Scientist: How does a nanobody grip a surface where acidic and basic side chains sit beside greasy ones, along strands with exposed backbone? That is the problem on this predicted 3'-5' exonuclease PolB-like domain-containing protein from Candidatus Woesearchaeota.

The target is: MYLILDIETAPLESLNSEGKPEDALSPITGRVIAIGMRWRDEERIIMDPNEKKMLSEFWSELRAFSNSYPNFRLVGFNVIDFDMYFLINRSLHHNVKILRLGRNSFLDLREHVTLFRPYRKGGSLIDYARLIGVEGKYEAIEGRQIPGLWKEGRIEDIRAYLSSDLRITQVLLEQCIGIGLIET

The starting nanobody, numbered sequentially rather than by an antibody scheme, is: QVQLQESGGGLVQAGGSLRLSCTYSGQYYNPNAMGWFRQAPGKERETVATIRWSGRNTQYADAVKGRFTISRDNAKDTVYLEMNSLKPEDTAVYYCASTSRLLPNGDFDNWGQGTQVTVSS

In silico complex, binder last:
Amino acid sequence: MYLILDIETAPLESLNSEGKPEDALSPITGRVIAIGMRWRDEERIIMDPNEKKMLSEFWSELRAFSNSYPNFRLVGFNVIDFDMYFLINRSLHHNVKILRLGRNSFLDLREHVTLFRPYRKGGSLIDYARLIGVEGKYEAIEGRQIPGLWKEGRIEDIRAYLSSDLRITQVLLEQCIGIGLIET
Amino acid sequence: QVQLQESGGGLVQAGGSLRLSCTYSGQYYNPNAMGWFRQAPGKERETVATIRWSGRNTQYADAVKGRFTISRDNAKDTVYLEMNSLKPEDTAVYYCASTSRLLPNGDFDNWGQGTQVTVSS
Repeated sequence: MYLILDIETAPLESLNSEGKPEDALSPITGRVIAIGMRWRDEERIIMDPNEKKMLSEFWSELRAFSNSYPNFRLVGFNVIDFDMYFLINRSLHHNVKILRLGRNSFLDLREHVTLFRPYRKGGSLIDYARLIGVEGKYEAIEGRQIPGLWKEGRIEDIRAYLSSDLRITQVLLEQCIGIGLIET
Repeated sequence: QVQLQESGGGLVQAGGSLRLSCTYSGQYYNPNAMGWFRQAPGKERETVATIRWSGRNTQYADAVKGRFTISRDNAKDTVYLEMNSLKPEDTAVYYCASTSRLLPNGDFDNWGQGTQVTVSS
């Protein structure tokens, strides 16, 4: 059973005019603004101005999923190095109890499609979406624009972007399984 | 803050009809499912009808099949319960509920205050 995970982040509000877009890339200088989960035809995107509430809801969802599917795989693109790393450290900041997962519970699509090439040489999720011809011409919004959309209160645009990335990730997973790159 | 607002309850004669409405609000809230539940005095709360956003799935209690219809209007963030051919045993407080939980078997975790439906003979 595969649970797709993807997040969006933005610089901490405490940085104000001193914040830079790249501050969204670290849990030290950024916060989680959206947490997306997808399984089969079901999807949940958690957004709230209260980051602690978001994190608590995420871990509650993950515990419920783990109880129903103890052998599930958490799937994403760079999910260990970015998404889970970010979620755990923001949870540490807020004293939110986490669900500890072993390494074998993760399935990082980036590792598989790049054959473990370093980040700068392996490409991004959108590159692989184009490679496999997935409908998801999500060219109107780029990831680097998300902090600006958050500052402007453009919640529906962020939700649509994240929903698109969840679907792309799911299709990429299915195709990797279909060609035998990932064993079930 | 998630809020569910029911309307449309009241007194009606047997054989009559009512339409219940439930509007949800919350700046960041997007439910995956909504439903109508009812509780008569001295009885346990029971499911009346549910509808999921992810599919074509509506479900009804046996006692209301063919008489009640649940529907949604995504543009108005509203779910309706059309109740036809009402019977005295339909008398209850009707609650709207919602969930944004990923798994379909999860409990509904947001509840309205309820609206009284009374069917007289």

Colleague: Its CDR1 lies against the target's M47, P49, I155 and R159, CDR2 meets E42, and CDR3 reaches W39, R44, E61 and F65. All structures and binding effects here are a model's best guesses, not measurements.

Scientist: What does S54G, in the binder's CDR2, do to binding?

Colleague: It strengthens predicted binding. Serine hydrogen-bonds to the target's E42, whereas glycine only grazes D41. Losing a bond doesn't explain a gain, but glycine may let the loop turn more comfortably. This variant becomes the template, the design that further mutations build on.

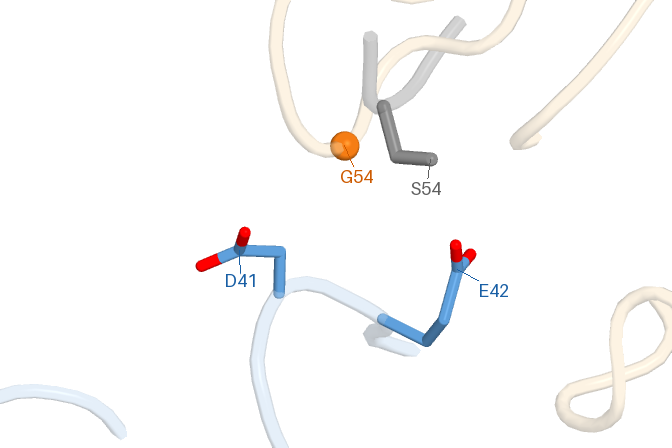
S54G near target D41 and E42, with the old side chain gray, the new one orange and target residues blue. Here and below, any dashes link polar atoms that lie close in one sampled model; the text follows the consensus of the predictions, so the two can differ.

Scientist: Is S100I, in CDR3, bad news for binding?

Colleague: Yes, predicted binding suffers badly. The template's serine lightly touches the target's R44 and E61, and with isoleucine no reliable docking emerges. A branched, greasy group may fit poorly beside those charges.

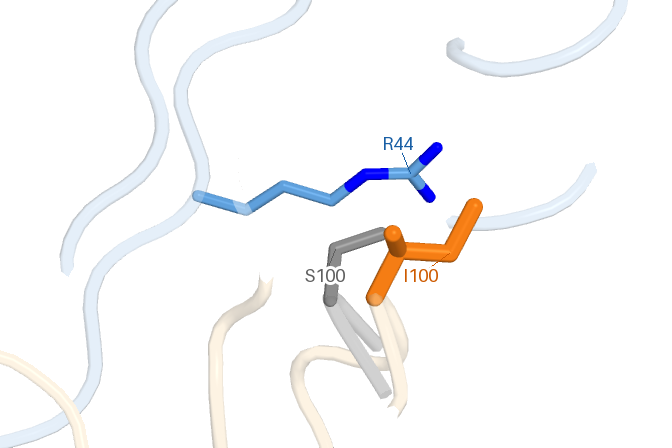
S100I beside target R44.

Scientist: Does binding get better or worse with Y28F and N32Y in CDR1?

Colleague: Much worse, most likely. Y28 rests against the target's M47, D48, P49, W150 and I155, while N32 hydrogen-bonds to the E43 backbone. The variant has no dependable placement, and either the missing hydroxyl at 28 or the new ring at 32 could be responsible.

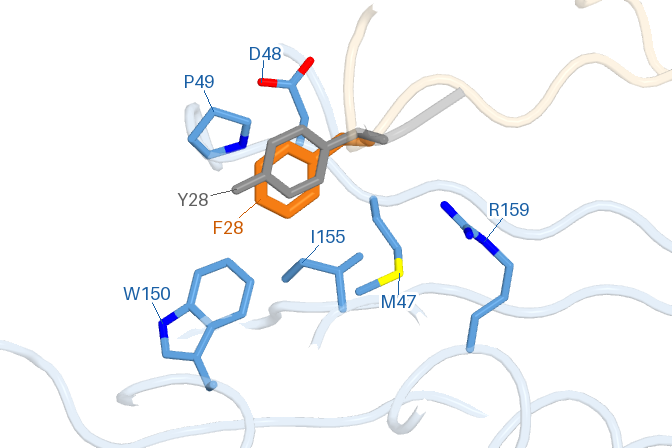
Y28F among target M47, D48, P49, W150, I155 and R159.

Scientist: Would you expect N32T with P104V to loosen the binder's hold?

Colleague: Yes, the modelled hold loosens sharply. Threonine leans on the target's R44 and gives up asparagine's bond to the E43 backbone. In CDR3, proline's light touch on W39 becomes valine's on E42, and the binder's L103 leaves A64. Either mutation could do the damage.

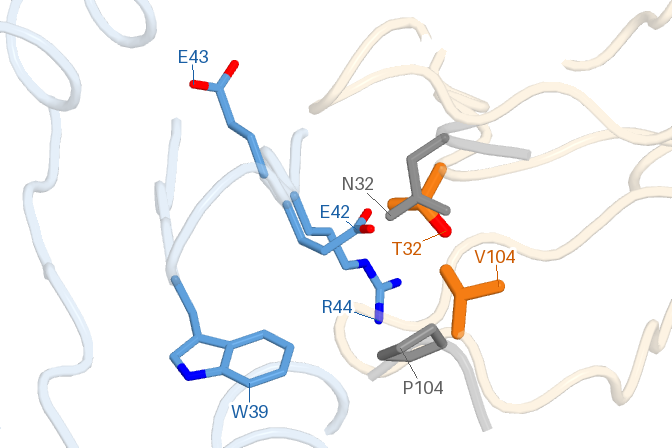
N32T and P104V with target W39, E42, E43 and R44.

Scientist: What happens with R101Y in CDR3?

Colleague: Predicted binding weakens greatly. Arginine forms a salt bridge with the target's E61, despite lying near the positive R44. Tyrosine leaves the complex without a convincing arrangement, perhaps because a rigid, neutral ring suits this charged patch poorly.

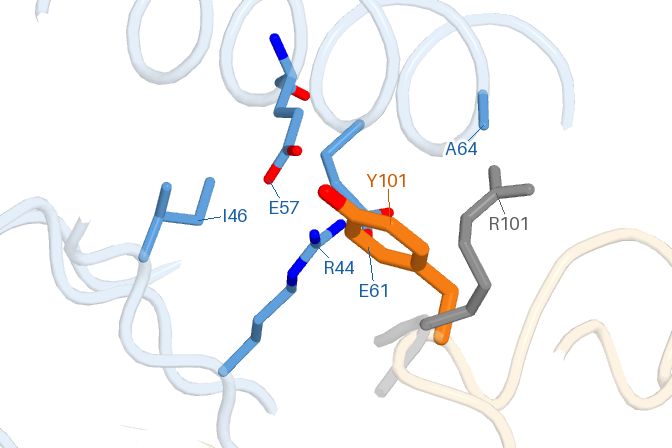
R101Y, overlaid on the template's pose, near target R44, I46, E57, E61 and A64.

Scientist: Does Y29A in CDR1 hurt?

Colleague: Yes, binding is predicted to fall. Tyrosine only brushes the target's R159, and alanine makes no lasting contact. So small a loss hardly explains the result, though the ring might support the loop's shape.

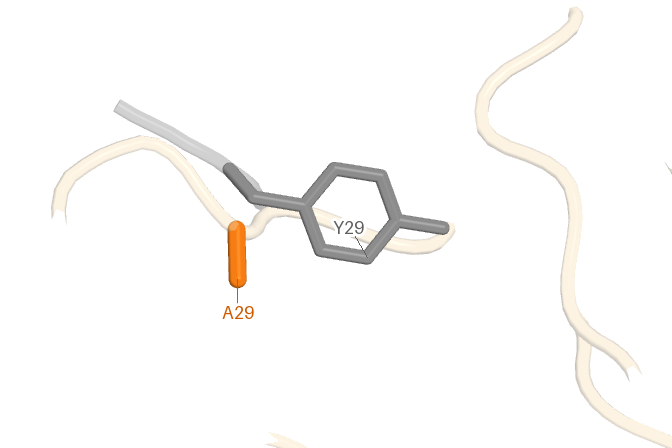
Y29A, with no target residue close enough to draw.

Scientist: Better or worse with P104G?

Colleague: Far worse, most likely. The faint contact with the target's W39 disappears, and the binder's L103 loses A64. Proline restricts the backbone and glycine frees it, so I infer that CDR3 loses a useful shape.

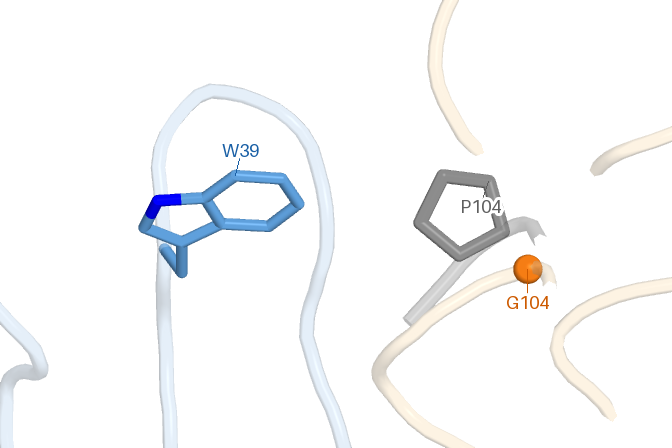
P104G near target W39.

Scientist: Would P104R loosen the hold?

Colleague: Yes, it loosens in the prediction, though less than with glycine. Arginine trades the touch on W39 for salt bridges with the target's D41 and E42, while the binder's L102 loses M37. Attractive charges apparently cannot replace proline's shaping of the loop.

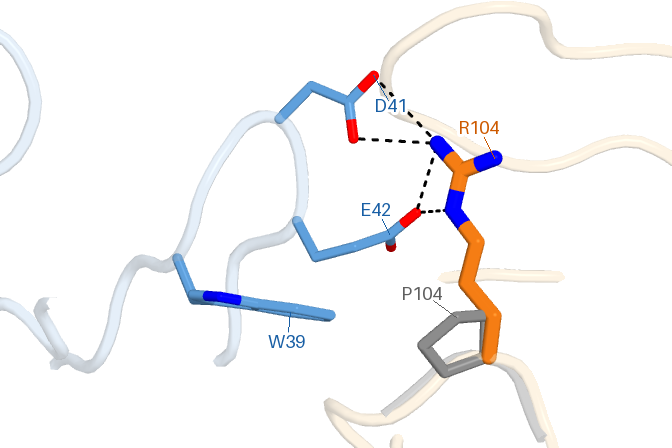
P104R with target W39, D41 and E42.

Scientist: What do S100E and L102F do together?

Colleague: They weaken predicted binding severely. Serine sits lightly by the target's R44 and E61. Leucine nestles against M37, E42, E43 and R44, its backbone bonding to E61. The variant finds no trustworthy fit. Glutamate might repel E61, or phenylalanine might crowd leucine's niche, and the pair can't tell us which.

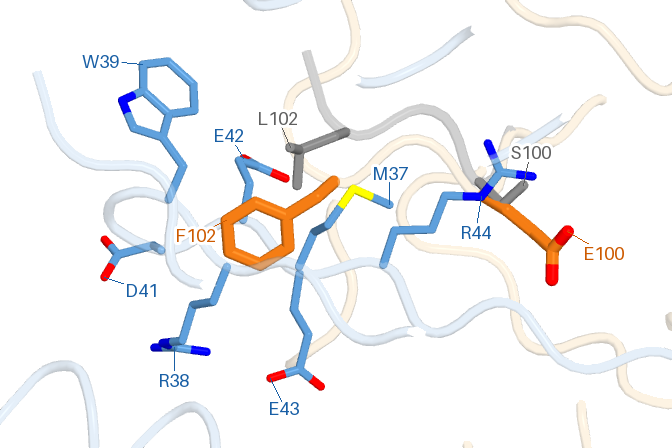
L102F and S100E, overlaid on the template's pose, with target M37, R38, W39 and D41 through R44.

Scientist: Is N30Q in CDR1 bad news?

Colleague: No, it's neutral, with predicted binding about the same. Both amides lie against the target's R159, and the longer glutamine adds a hydrogen bond. That bond may do little more than replace one to water. The template keeps N30.

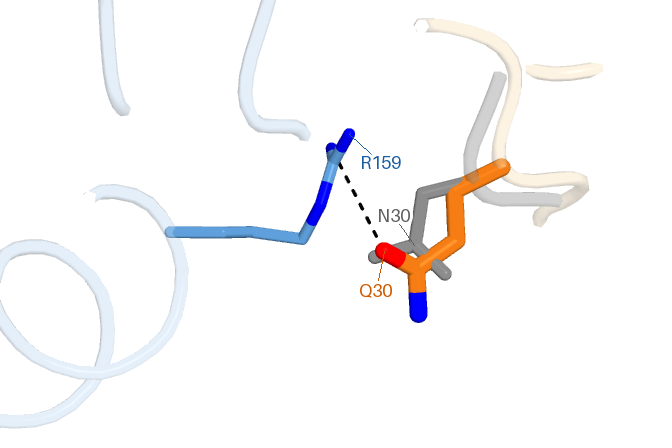
N30Q beside target R159.

Scientist: Which way does binding go with R52G in CDR2 and L103V in CDR3?

Colleague: Down, most likely. Glycine gives up arginine's salt bridge to the target's E42. Leucine covers W39, A64 and F65, but valine reaches only F65. The binder's W53 and G54 gain contacts along D41 to E43, while N32 loses its bond to E43 and R101 its bridge to E61. The cost can't be assigned from this pair alone.

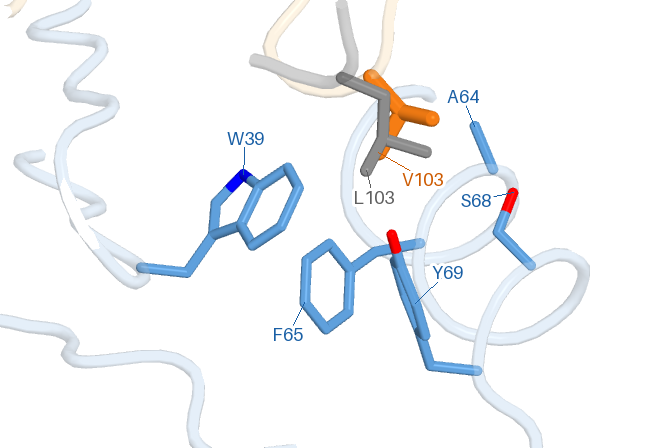
L103V with target W39, A64, F65, S68 and Y69.

Scientist: Would you expect S100K to loosen the hold?

Colleague: Yes, the computed hold slackens. Where serine makes only light contact, lysine bridges to the target's E57 and bonds through its backbone to R44, but also brings its positive charge near that arginine. The binder's L102 gains E61 and loses M37, and L103 loses A64. As with isoleucine, extra bulk may unsettle the loop.

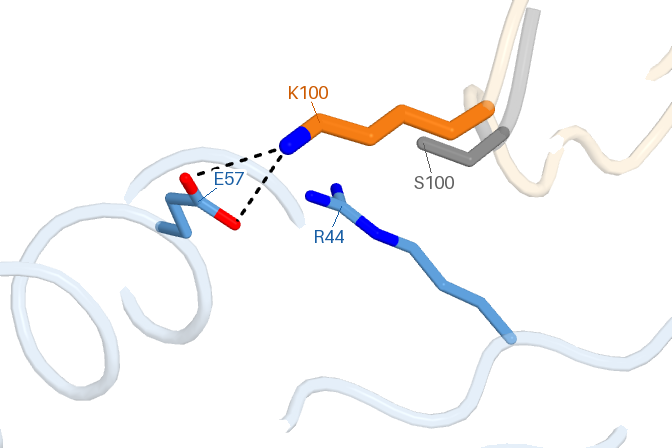
S100K with target R44 and E57.

Scientist: What do S100A and L103F do to binding?

Colleague: They weaken it, by prediction. Alanine makes a backbone hydrogen bond to the target's R44, and phenylalanine keeps leucine's partners while adding S68 and Y69. The contacts don't explain the decline, and neither mutation can be singled out.

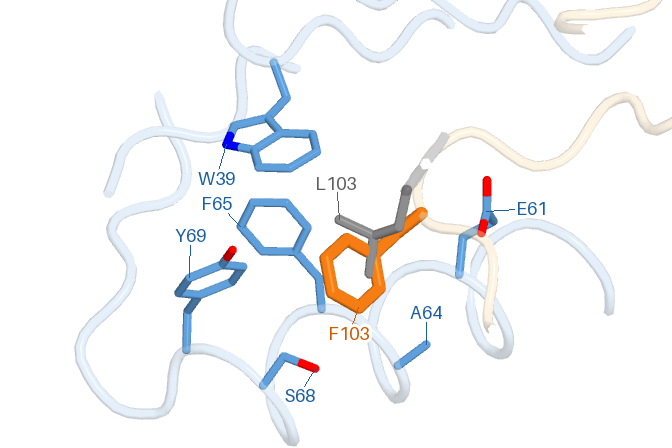
L103F with target W39, E61, A64, F65, S68 and Y69.

Scientist: Is L103V alone bad news?

Colleague: Yes, modelled binding suffers. Valine again keeps the target's F65 and loses W39 and A64. The binder's L102 gains contact with E61, but R101's bridge to it goes. Valine is probably too short for this hydrophobic patch, which could account for the drop when it accompanies R52G.

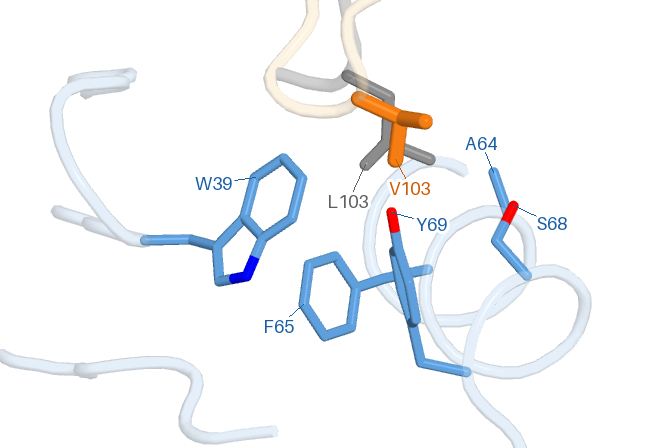
L103V near target W39, A64, F65, S68 and Y69.

Scientist: Does binding get worse or better with R52H and R56K in CDR2?

Colleague: Better, most likely. Histidine replaces the salt bridge to the target's E42 with a hydrogen bond and close packing. R56 has no stable partner, whereas K56 bonds to D41 through its backbone. The binder's N32 gains a bond to E42 and packs against E42 and E43. R101 loses its bridge to E61 and its proximity to R44, and L103 loses A64, so those contacts seem dispensable here. A snugger polar fit may explain the gain, though neither mutation earns separate credit. Both join the template.

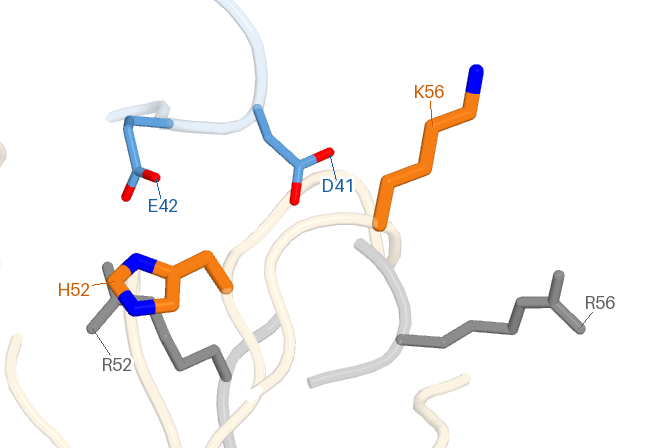
R52H and R56K with target D41 and E42.

Scientist: Which design comes out best overall?

Colleague: That one, carrying R52H, S54G and R56K. It has a confidently modelled interface and is predicted to bind better than the start.

Its sequence is: QVQLQESGGGLVQAGGSLRLSCTYSGQYYNPNAMGWFRQAPGKERETVATIHWGGKNTQYADAVKGRFTISRDNAKDTVYLEMNSLKPEDTAVYYCASTSRLLPNGDFDNWGQGTQVTVSS

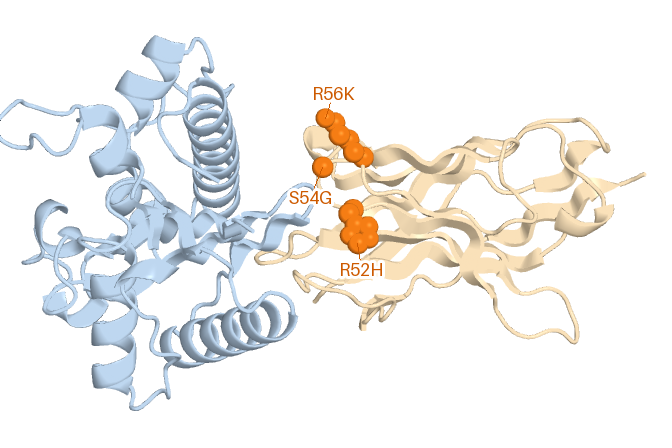
The final complex, target pale blue and binder pale orange, with side chains that differ from the start as orange spheres.

Scientist: So what does this target want from a binder?

Colleague: The predictions favor a close hydrogen-bonding fit along the target's D41 to E43, supplied by the binder's N32, H52 and N57 and the backbone from W53 to K56, with glycine at 54. They favor leucine at 103 against W39 and F65. L102 by M37 and F65, and Y28 by M47, P49 and I155, also carry the interface, though neither is mutated alone. Around them, the models prefer a small serine at 100, arginine over tyrosine at 101, proline at 104 and tyrosine at 29, while either amide serves at 30. They argue against bulk at 100, shortening 103, and trading away the proline, even for new salt bridges.